# Reshaping a nanobody against a bacterial NTF2-family protein

Our starting design was a nanobody whose three CDR loops, with help from the framework, sat against a bacterial protein of the nuclear transport factor 2 family. Every structure and every effect on binding here came from computation, not measurement.

Target: MKAEELAKAWIEGWNAGRPDEIPLAENFVHKSPFGEVRGRSKYLEWVKPLAAENVTDLRVQRLMGSDQEAVIHFIMMTPNGPVDCCDWVVCNDGQISAIHSFYDASGLDTSG

Starting nanobody: EVQLVESGGGLVQAGGSLRLSCVASGITLSLYGTAWYRQPPGNERDWVATIPGNIPFYADSVKGRFTVSRDNAKNTLYLQMNSLEPEDTATYYCWDVQEDIWGQGTLVTVSS

Predicted complex (target, then binder):
């Protein structure tokens, strides 16, 4: 699958509440303003409850990419209002190997 | 040594309140992902609440009754539990996703 198709699958998996169906590499890394998590299994354990009940409405705005990388702009609908997000998607061998998520973390506690 | 230690559990009547604490030592609690889980007697661990950064998320069964928060200066995650029901009876655990560690748990018993 090309990176644009994998980026769509990333968003669709969240919206379906089935993040385990997203083609993530075993060595997958997720990075955000709050830090990073390494490993597919660890990441999925963390996000499954969020995807089931809380983070279920991601609205794609724009998608651009090449064979191996894509950038997907989407709006995450939350109880506190919409959050404007941009995910950089890196792909290898038909799987997502990394996501670097960008969103406005100002006013949030990012010390750690 | 790296460990998470939960405290604040006990016996409380239905409708009562408890505040649980999870204190980390040997690590800084991650802003990326620290969560509360609970294990009712004879059952699997269930997700309760998560607070990436300062955005709290809750299981539907506890929304409006429980509040998760973090005090970075004390390296402590809190769970304020109000309007407790007998169904909230469980051992409560905290989990840090980046280090993949669990605490030993604190028992909460809610009597009718």
């Amino acid at each position: 699958m090309k990176a644009e198709e994998l980026a769509k699958a990333w968003i669709e998996g969240w919206n379906a509440g089935r993040p385990d169906e997203i083609p993530l590499a075993e060595n997958f890394v997720h990075k955000s303003p709050f830090g990073e998590v390494r490993g597919r299994s660890k990441y999925l354990e963390w996000v499954k409850p969020l995807a089931a009940e809380n983070v279920t409405d991601l609205r794609v705005q724009r998608l651009m990419g090449s064979d191996q990388e894509a950038v997907i702009h989407f709006i995450m609908m939350t109880p506190n209002g919409p959050v404007d997000c941009c995910d950089w998607v890196v792909c290898n061998d038909g799987q997502i190997s990394a996501i670097h998520s960008f969103y406005d973390a100002s006013g949030l506690d990012t010390s750690g | 040594e790296v460990q998470l230690v939960e405290s604040g559990g006990g016996l409380v009547q239905a409708g009562g309140s408890l505040r649980l604490s999870c204190v980390a030592s040997g690590i800084t609690l991650s802003l990326y992902g620290t969560a509360w889980y609970r294990q009712p007697p004879g059952n699997e661990r269930d997700w309760v609440a998560t607070i990436p950064g300062n955005i709290p998320f809750y299981a539907d069964s506890v929304k409006g009754r429980f509040t998760v928060s973090r005090d970075n200066a004390k390296n402590t995650l809190y769970l304020q539990m109000n309007s407790l029901e007998p169904e909230d009876t469980a051992t409560y655990y905290c989990w840090d996703v980046q280090e993949d560690i669990w605490g030993q748990g604190t028992l909460v018993t809610v009597s009718s």

We number sequentially along each chain, not by an antibody scheme. The binder's CDR1 lay along a target strand, with Y32 hydrogen-bonded to target H30 and to the backbone of target F34. CDR2 and CDR3 met the helical stretch from target K42 to E53, while CDR1 and CDR2 also reached the target's C-terminal tail.

All mutations were in the binder, and each mutant was compared with the baseline, the best design up to that point.

## G53S and N54L

We began in CDR2, where G53 grazed target F34 and D109, and binder N54 rested on that same aspartate. Relative to the baseline, predicted binding moved downward. No reliable pose emerged, so contacts offered no explanation, and we kept the starting design.

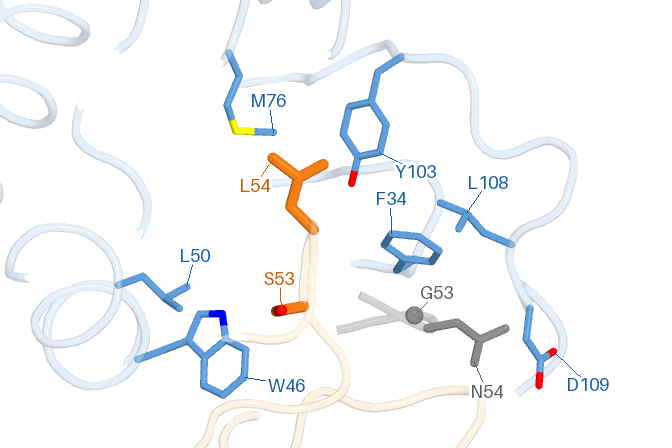
N54L and G53S laid onto the earlier pose near target F34 and D109, with old side chains gray, new ones orange and target residues blue. The close-ups each come from a single predicted structure, whose polar contacts are dashed; the description keeps to bonds found in a majority of the models.

## Y32N, P52I and G53Q

Y32 lay against target H30, F34 through V37, and W46, while P52 and G53 only brushed the area around target F34. The predicted effect was a large reduction in binding, and the baseline stayed. The mutant could not be placed confidently. Asparagine probably could not cover the tyrosine's broad footprint, though the CDR2 mutations may have contributed.

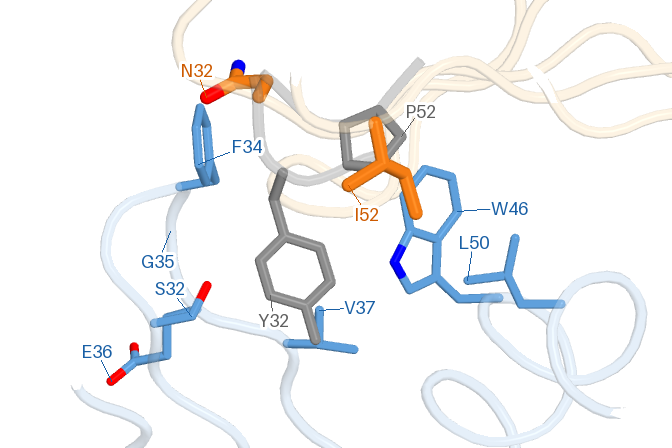
Y32N and P52I beside target F34, V37 and W46.

## L31S and Q98W

L31 touched target F34 and the tail. In CDR3, Q98 hydrogen-bonded to the backbone of target E36 and, through its own backbone, to target K42. For modelled binding, the pair was highly detrimental, and we set it aside. With no dependable pose, we could only suspect lost hydrophobic cover at 31 or excess bulk at 98.

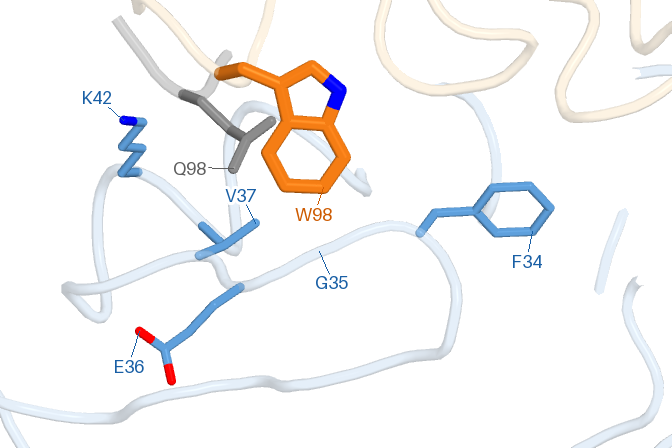
Q98W near target E36, V37 and K42.

## P52E and Q98E

P52 skimmed target F34 and W46, and Q98 bridged target E36 and K42. Against the baseline, this mutant was predicted to bind far more strongly, and it became the new baseline.

E52 lightly touched a wider patch, adding target S32, L50 and Y103. E98 kept the bond to target K42 but lost the one to E36. Binder W47 and T50 gained target L50, and binder N54 bonded to the backbone of target D109, while binder L31 and Y32 shed some packing. The binder may have settled better against the helix, perhaps helped by negative charge near the lysine, but neither mutation was isolated.

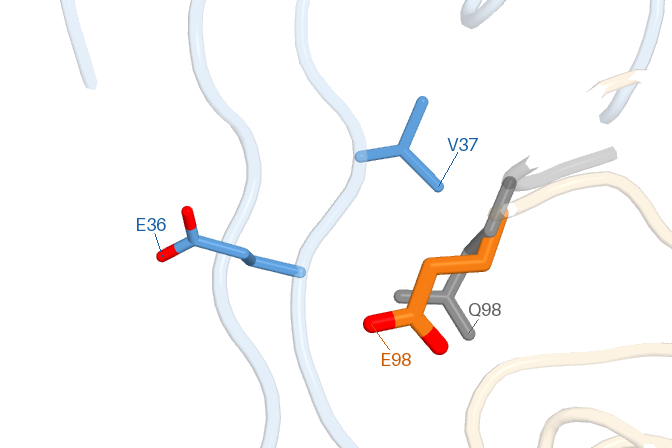
Q98E beside target E36 and V37.

## T50I, G53F and F57T

In CDR2, T50 sat on target W46 and L50, G53 grazed target F34, and F57 covered target L50, N54 and V55. These mutations were expected to lower affinity sharply and were not kept. No trustworthy pose remained. Removing the ring at 57 plausibly uncovered the target's leucine, while the other two added bulk.

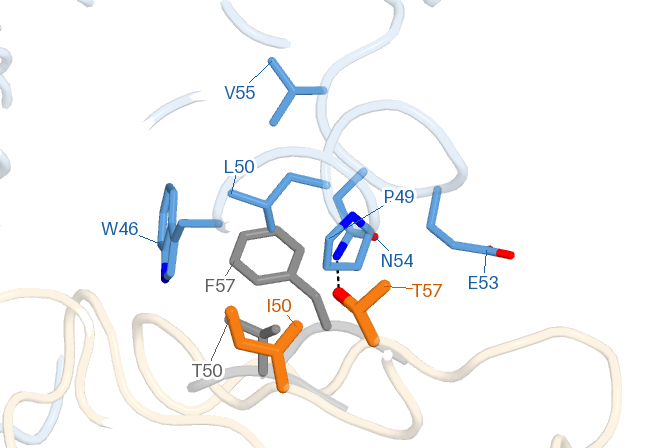
F57T and T50I around target W46, L50 and N54.

## G33P, V97T and D100R

G33 just reached target W46, V97 nestled among target V37, K42 and W46, and D100 leaned on that lysine. The prediction was a major setback, with no convincing pose, so the baseline held. Proline restricts a backbone, threonine brings a hydroxyl into a greasy spot, and arginine could repel the lysine. Any of these might have mattered.

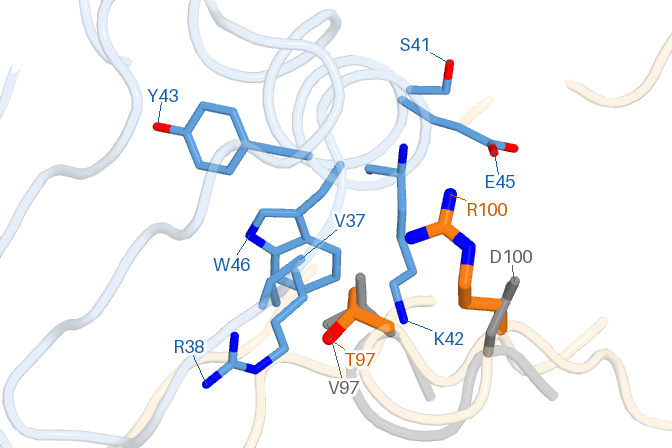
V97T and D100R laid onto the earlier pose near target V37, K42 and W46.

## N54L, Y58E and E99D

Binder N54 lay on target L108 to T110, bonding to the D109 backbone. Y58 made a backbone hydrogen bond to target N54, and E99 had no stable partner. In the model, binding moved upward, and all three mutations were carried forward.

L54 still touched target D109, while E58 and D99 made no lasting contact. Binder W47, W95 and E98 gained packing on target E53, K42 and G35, respectively, although E98 lost its bond to K42. The benefit may have been indirect. N54L had also appeared in our first mutant, so its effect apparently depended on its company.

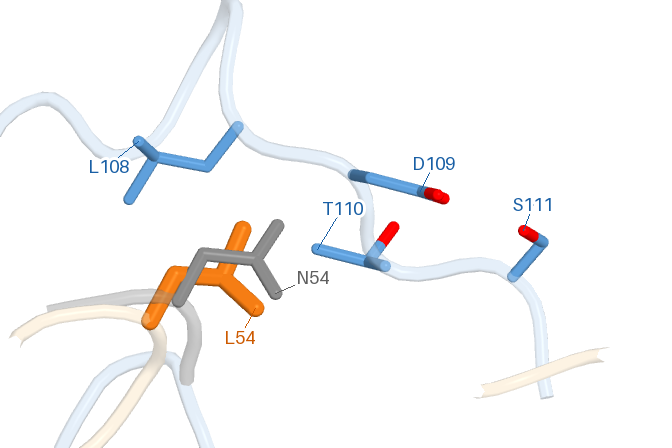
N54L against target L108, D109 and T110.

## Y32F, I51G and F57V

Y32 still hydrogen-bonded to target H30, I51 brushed target W46, and F57 covered target L50 and N54. The computed effect was a steep reduction in binding, and we discarded the mutant. Its pose was uncertain. Phenylalanine lacks tyrosine's hydroxyl, glycine may have loosened CDR2, and position 57 had again lost its ring, so the blame could not be assigned.

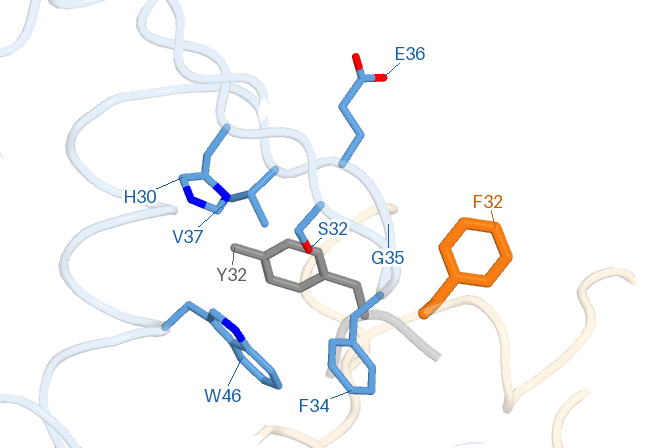
Y32F beside target H30, F34 and W46.

## A35F and E98N

A35 touched target W46, and E98 lay along target G35 and E36, bonding to the latter's backbone. For predicted binding, the combination was very damaging, leaving the baseline unchanged. No pose was credible. Phenylalanine may have crowded the tryptophan, or the shorter asparagine may have fallen short of the strand.

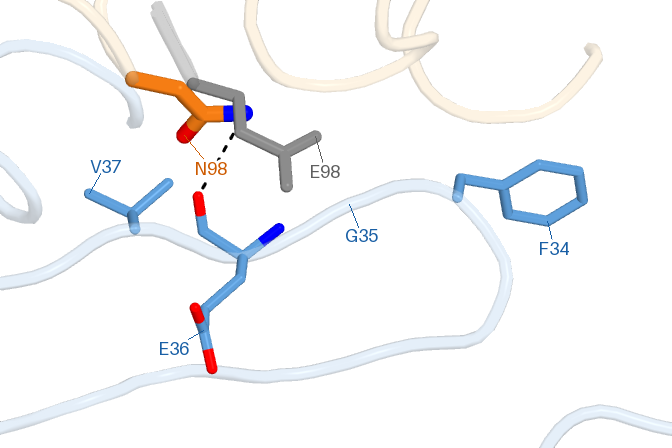
E98N near target G35 and E36.

## E52Q, L54N and V97L

By now E52 packed against and hydrogen-bonded to target W46. L54 touched target D109, and V97 sat among target V37, K42 and W46. Compared with the baseline, modelled binding was much weaker, and nothing was retained.

Q52 traded target W46 for F34, binder N54 hydrogen-bonded to target D109, and L97 kept valine's partners. However, binder A35, F57 and W95 lost packing on target W46, N54 and K42, respectively. New bonds to the tail apparently did not make up for a looser hold on the helical face.

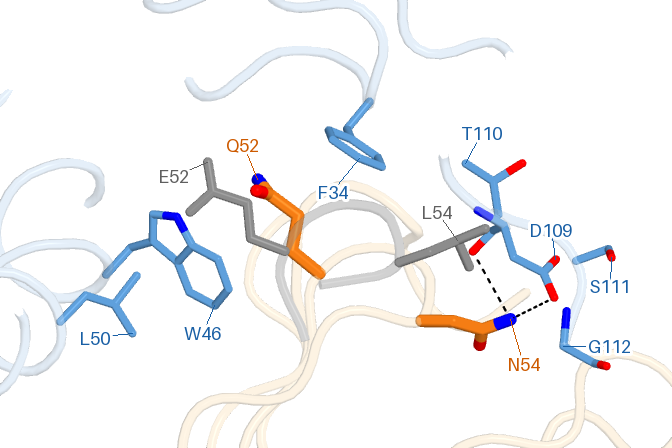
L54N and E52Q near target F34, W46 and D109.

## T34Q and G53S

Binder T34 made only glancing contact with target W46, as did G53 with target F34. The pair was expected to raise affinity and gave us our next baseline.

Q34 remained marginal and binder A35 slipped off target W46, but S53 now packed on target F34. Serine may have filled a small gap. Because G53S was also in our unsuccessful first mutant, any benefit probably depended on the surrounding residues.

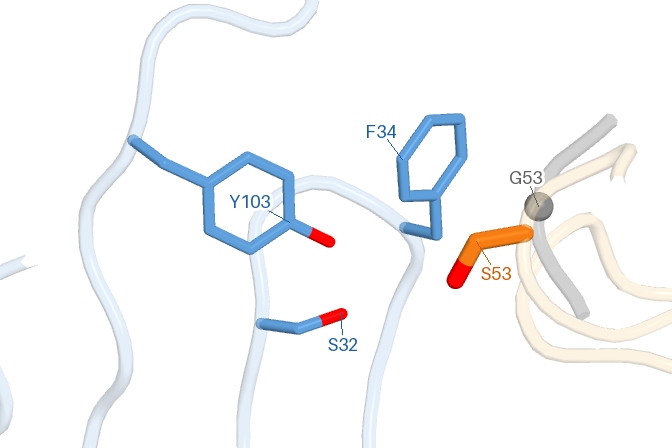
G53S near target S32, F34 and Y103.

## L31V, G33D and E52P

L31 rested on target F34, G33 skimmed target W46, and E52 packed on that tryptophan. The model called this a severe setback, and we stayed with the baseline. It found no secure pose. Position 33 may have had no room for a side chain, but shortening 31 and undoing P52E were also suspects.

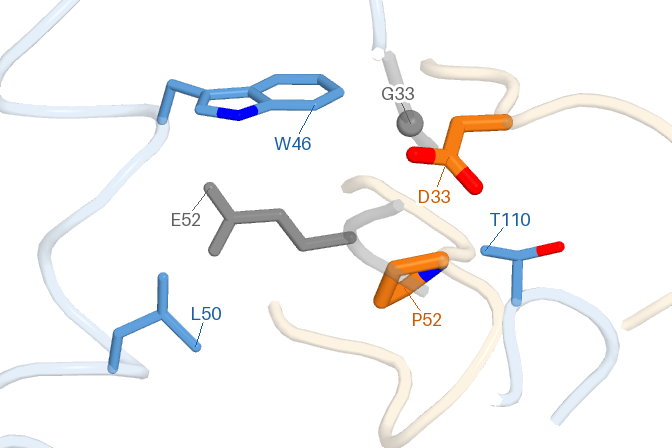
G33D and E52P near target W46 and L50.

## L31T and Q34W

Here L31 was touching target F34, while Q34 was at the fringe of target W46. Predicted binding moved downward, so neither mutation was kept.

T31 held on to target F34 and added a hydrogen bond to its backbone, while W34 stayed peripheral. Binder Y32, A35 and E52 even gained packing. The contacts did not explain the decline.

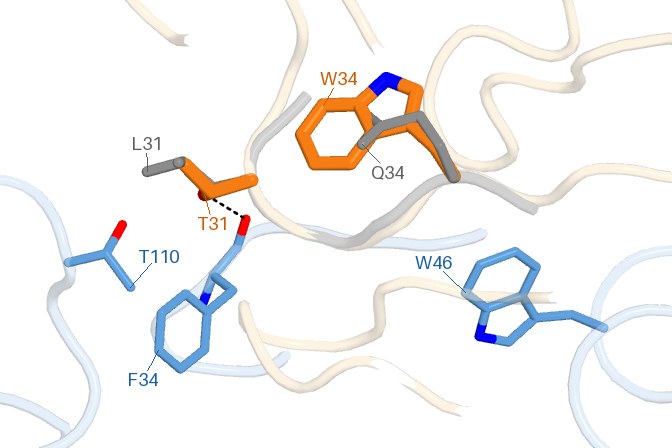
L31T and Q34W beside target F34 and W46.

## S53G and V97L

S53 packed on target F34. V97 met target V37, K42 and W46, with a backbone bond to the lysine. The modelled effect was a large drop in binding, and the baseline stood.

G53 scarcely reached target F34. L97 preserved its contacts, but binder Y32, F57 and D60 lost packing on target H30, N54 and E53, respectively. Both V97L mutants lost that F57 contact, suggesting that the longer side chain nudged the binder out of position.

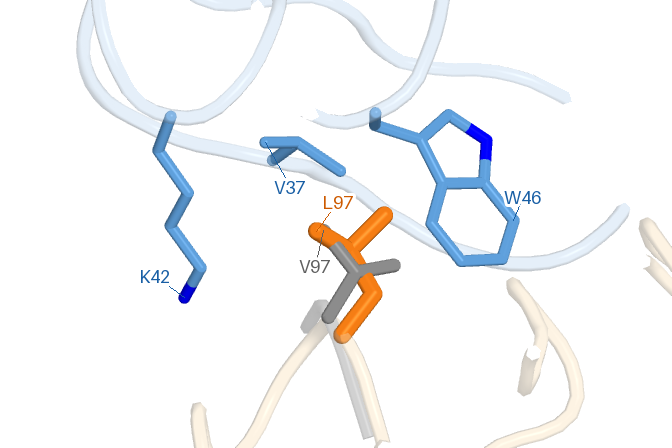
V97L among target V37, K42 and W46.

## Y32I and S53G

Y32 lay along the target's strand, hydrogen-bonded to target H30 and the F34 backbone, while S53 rested on that phenylalanine. Against the baseline, predicted binding was far weaker, and we dropped the mutant.

I32 packed on target F34 through V37 and W46, but lost H30 and both hydrogen bonds. G53 retreated to a glancing touch, and binder L54 and E98 lost target F34 and G35, respectively. Hydrophobic contact alone seemed a poor substitute for tyrosine, though S53G may have shared the cost.

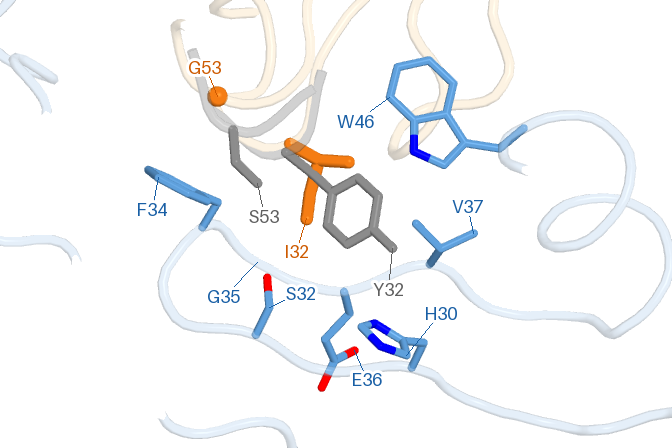
Y32I and S53G near target H30, F34 and W46.

## V97F and D100S

V97 occupied its niche among target V37, K42 and W46, with D100 against the lysine. These mutations were expected to lower affinity greatly and were rejected. No firm pose was found. Phenylalanine may have overfilled the niche, and serine removed a negative charge near the lysine.

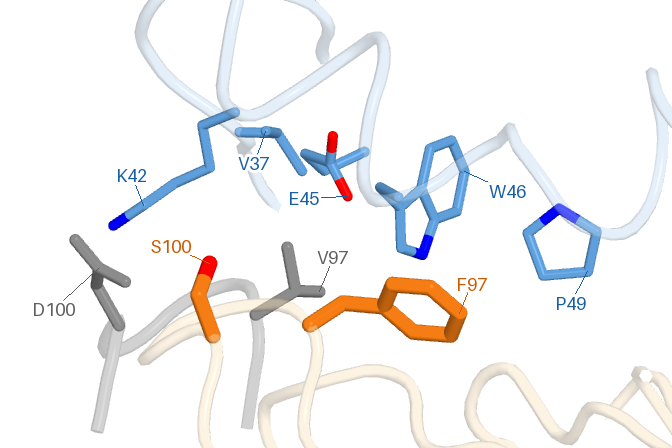
V97F and D100S near target V37, K42 and W46.

## What the predictions favored

The best design carried T34Q, P52E, G53S, N54L, Y58E, Q98E and E99D. It had a confidently modelled interface and was predicted to bind far better than the start.

Final nanobody: EVQLVESGGGLVQAGGSLRLSCVASGITLSLYGQAWYRQPPGNERDWVATIESLIPFEADSVKGRFTVSRDNAKNTLYLQMNSLEPEDTATYYCWDVEDDIWGQGTLVTVSS

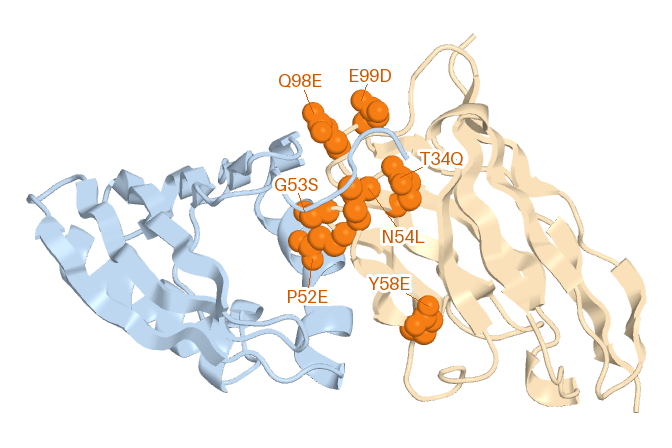
The final complex, with the target pale blue, the binder pale orange and the mutated side chains as orange spheres.

Because mutations always came in groups, our lessons about single positions were inferences. The predictions favored a binder that gripped both the target's strand, around H30 to V37, and its helical face, around K42, W46 and L50. Extra hydrogen bonds to the tail did not guarantee a gain.

On the strand side, they favored tyrosine at binder position 32 for its ring and hydrogen bonds, with L31, a small S53 and L54 around target F34. On the helix, they favored aromatic W47, F57 and W95, compact T50 and V97, and glutamate at 52 against target W46. Acidic E98 and D100 suited the neighborhood of target K42.

The changes to avoid were those seen only in mutants predicted to bind worse: replacing Y32 or G33, shrinking L31 or F57, making V97 larger or polar, and adding bulky groups at binder positions 35, 53 or 98.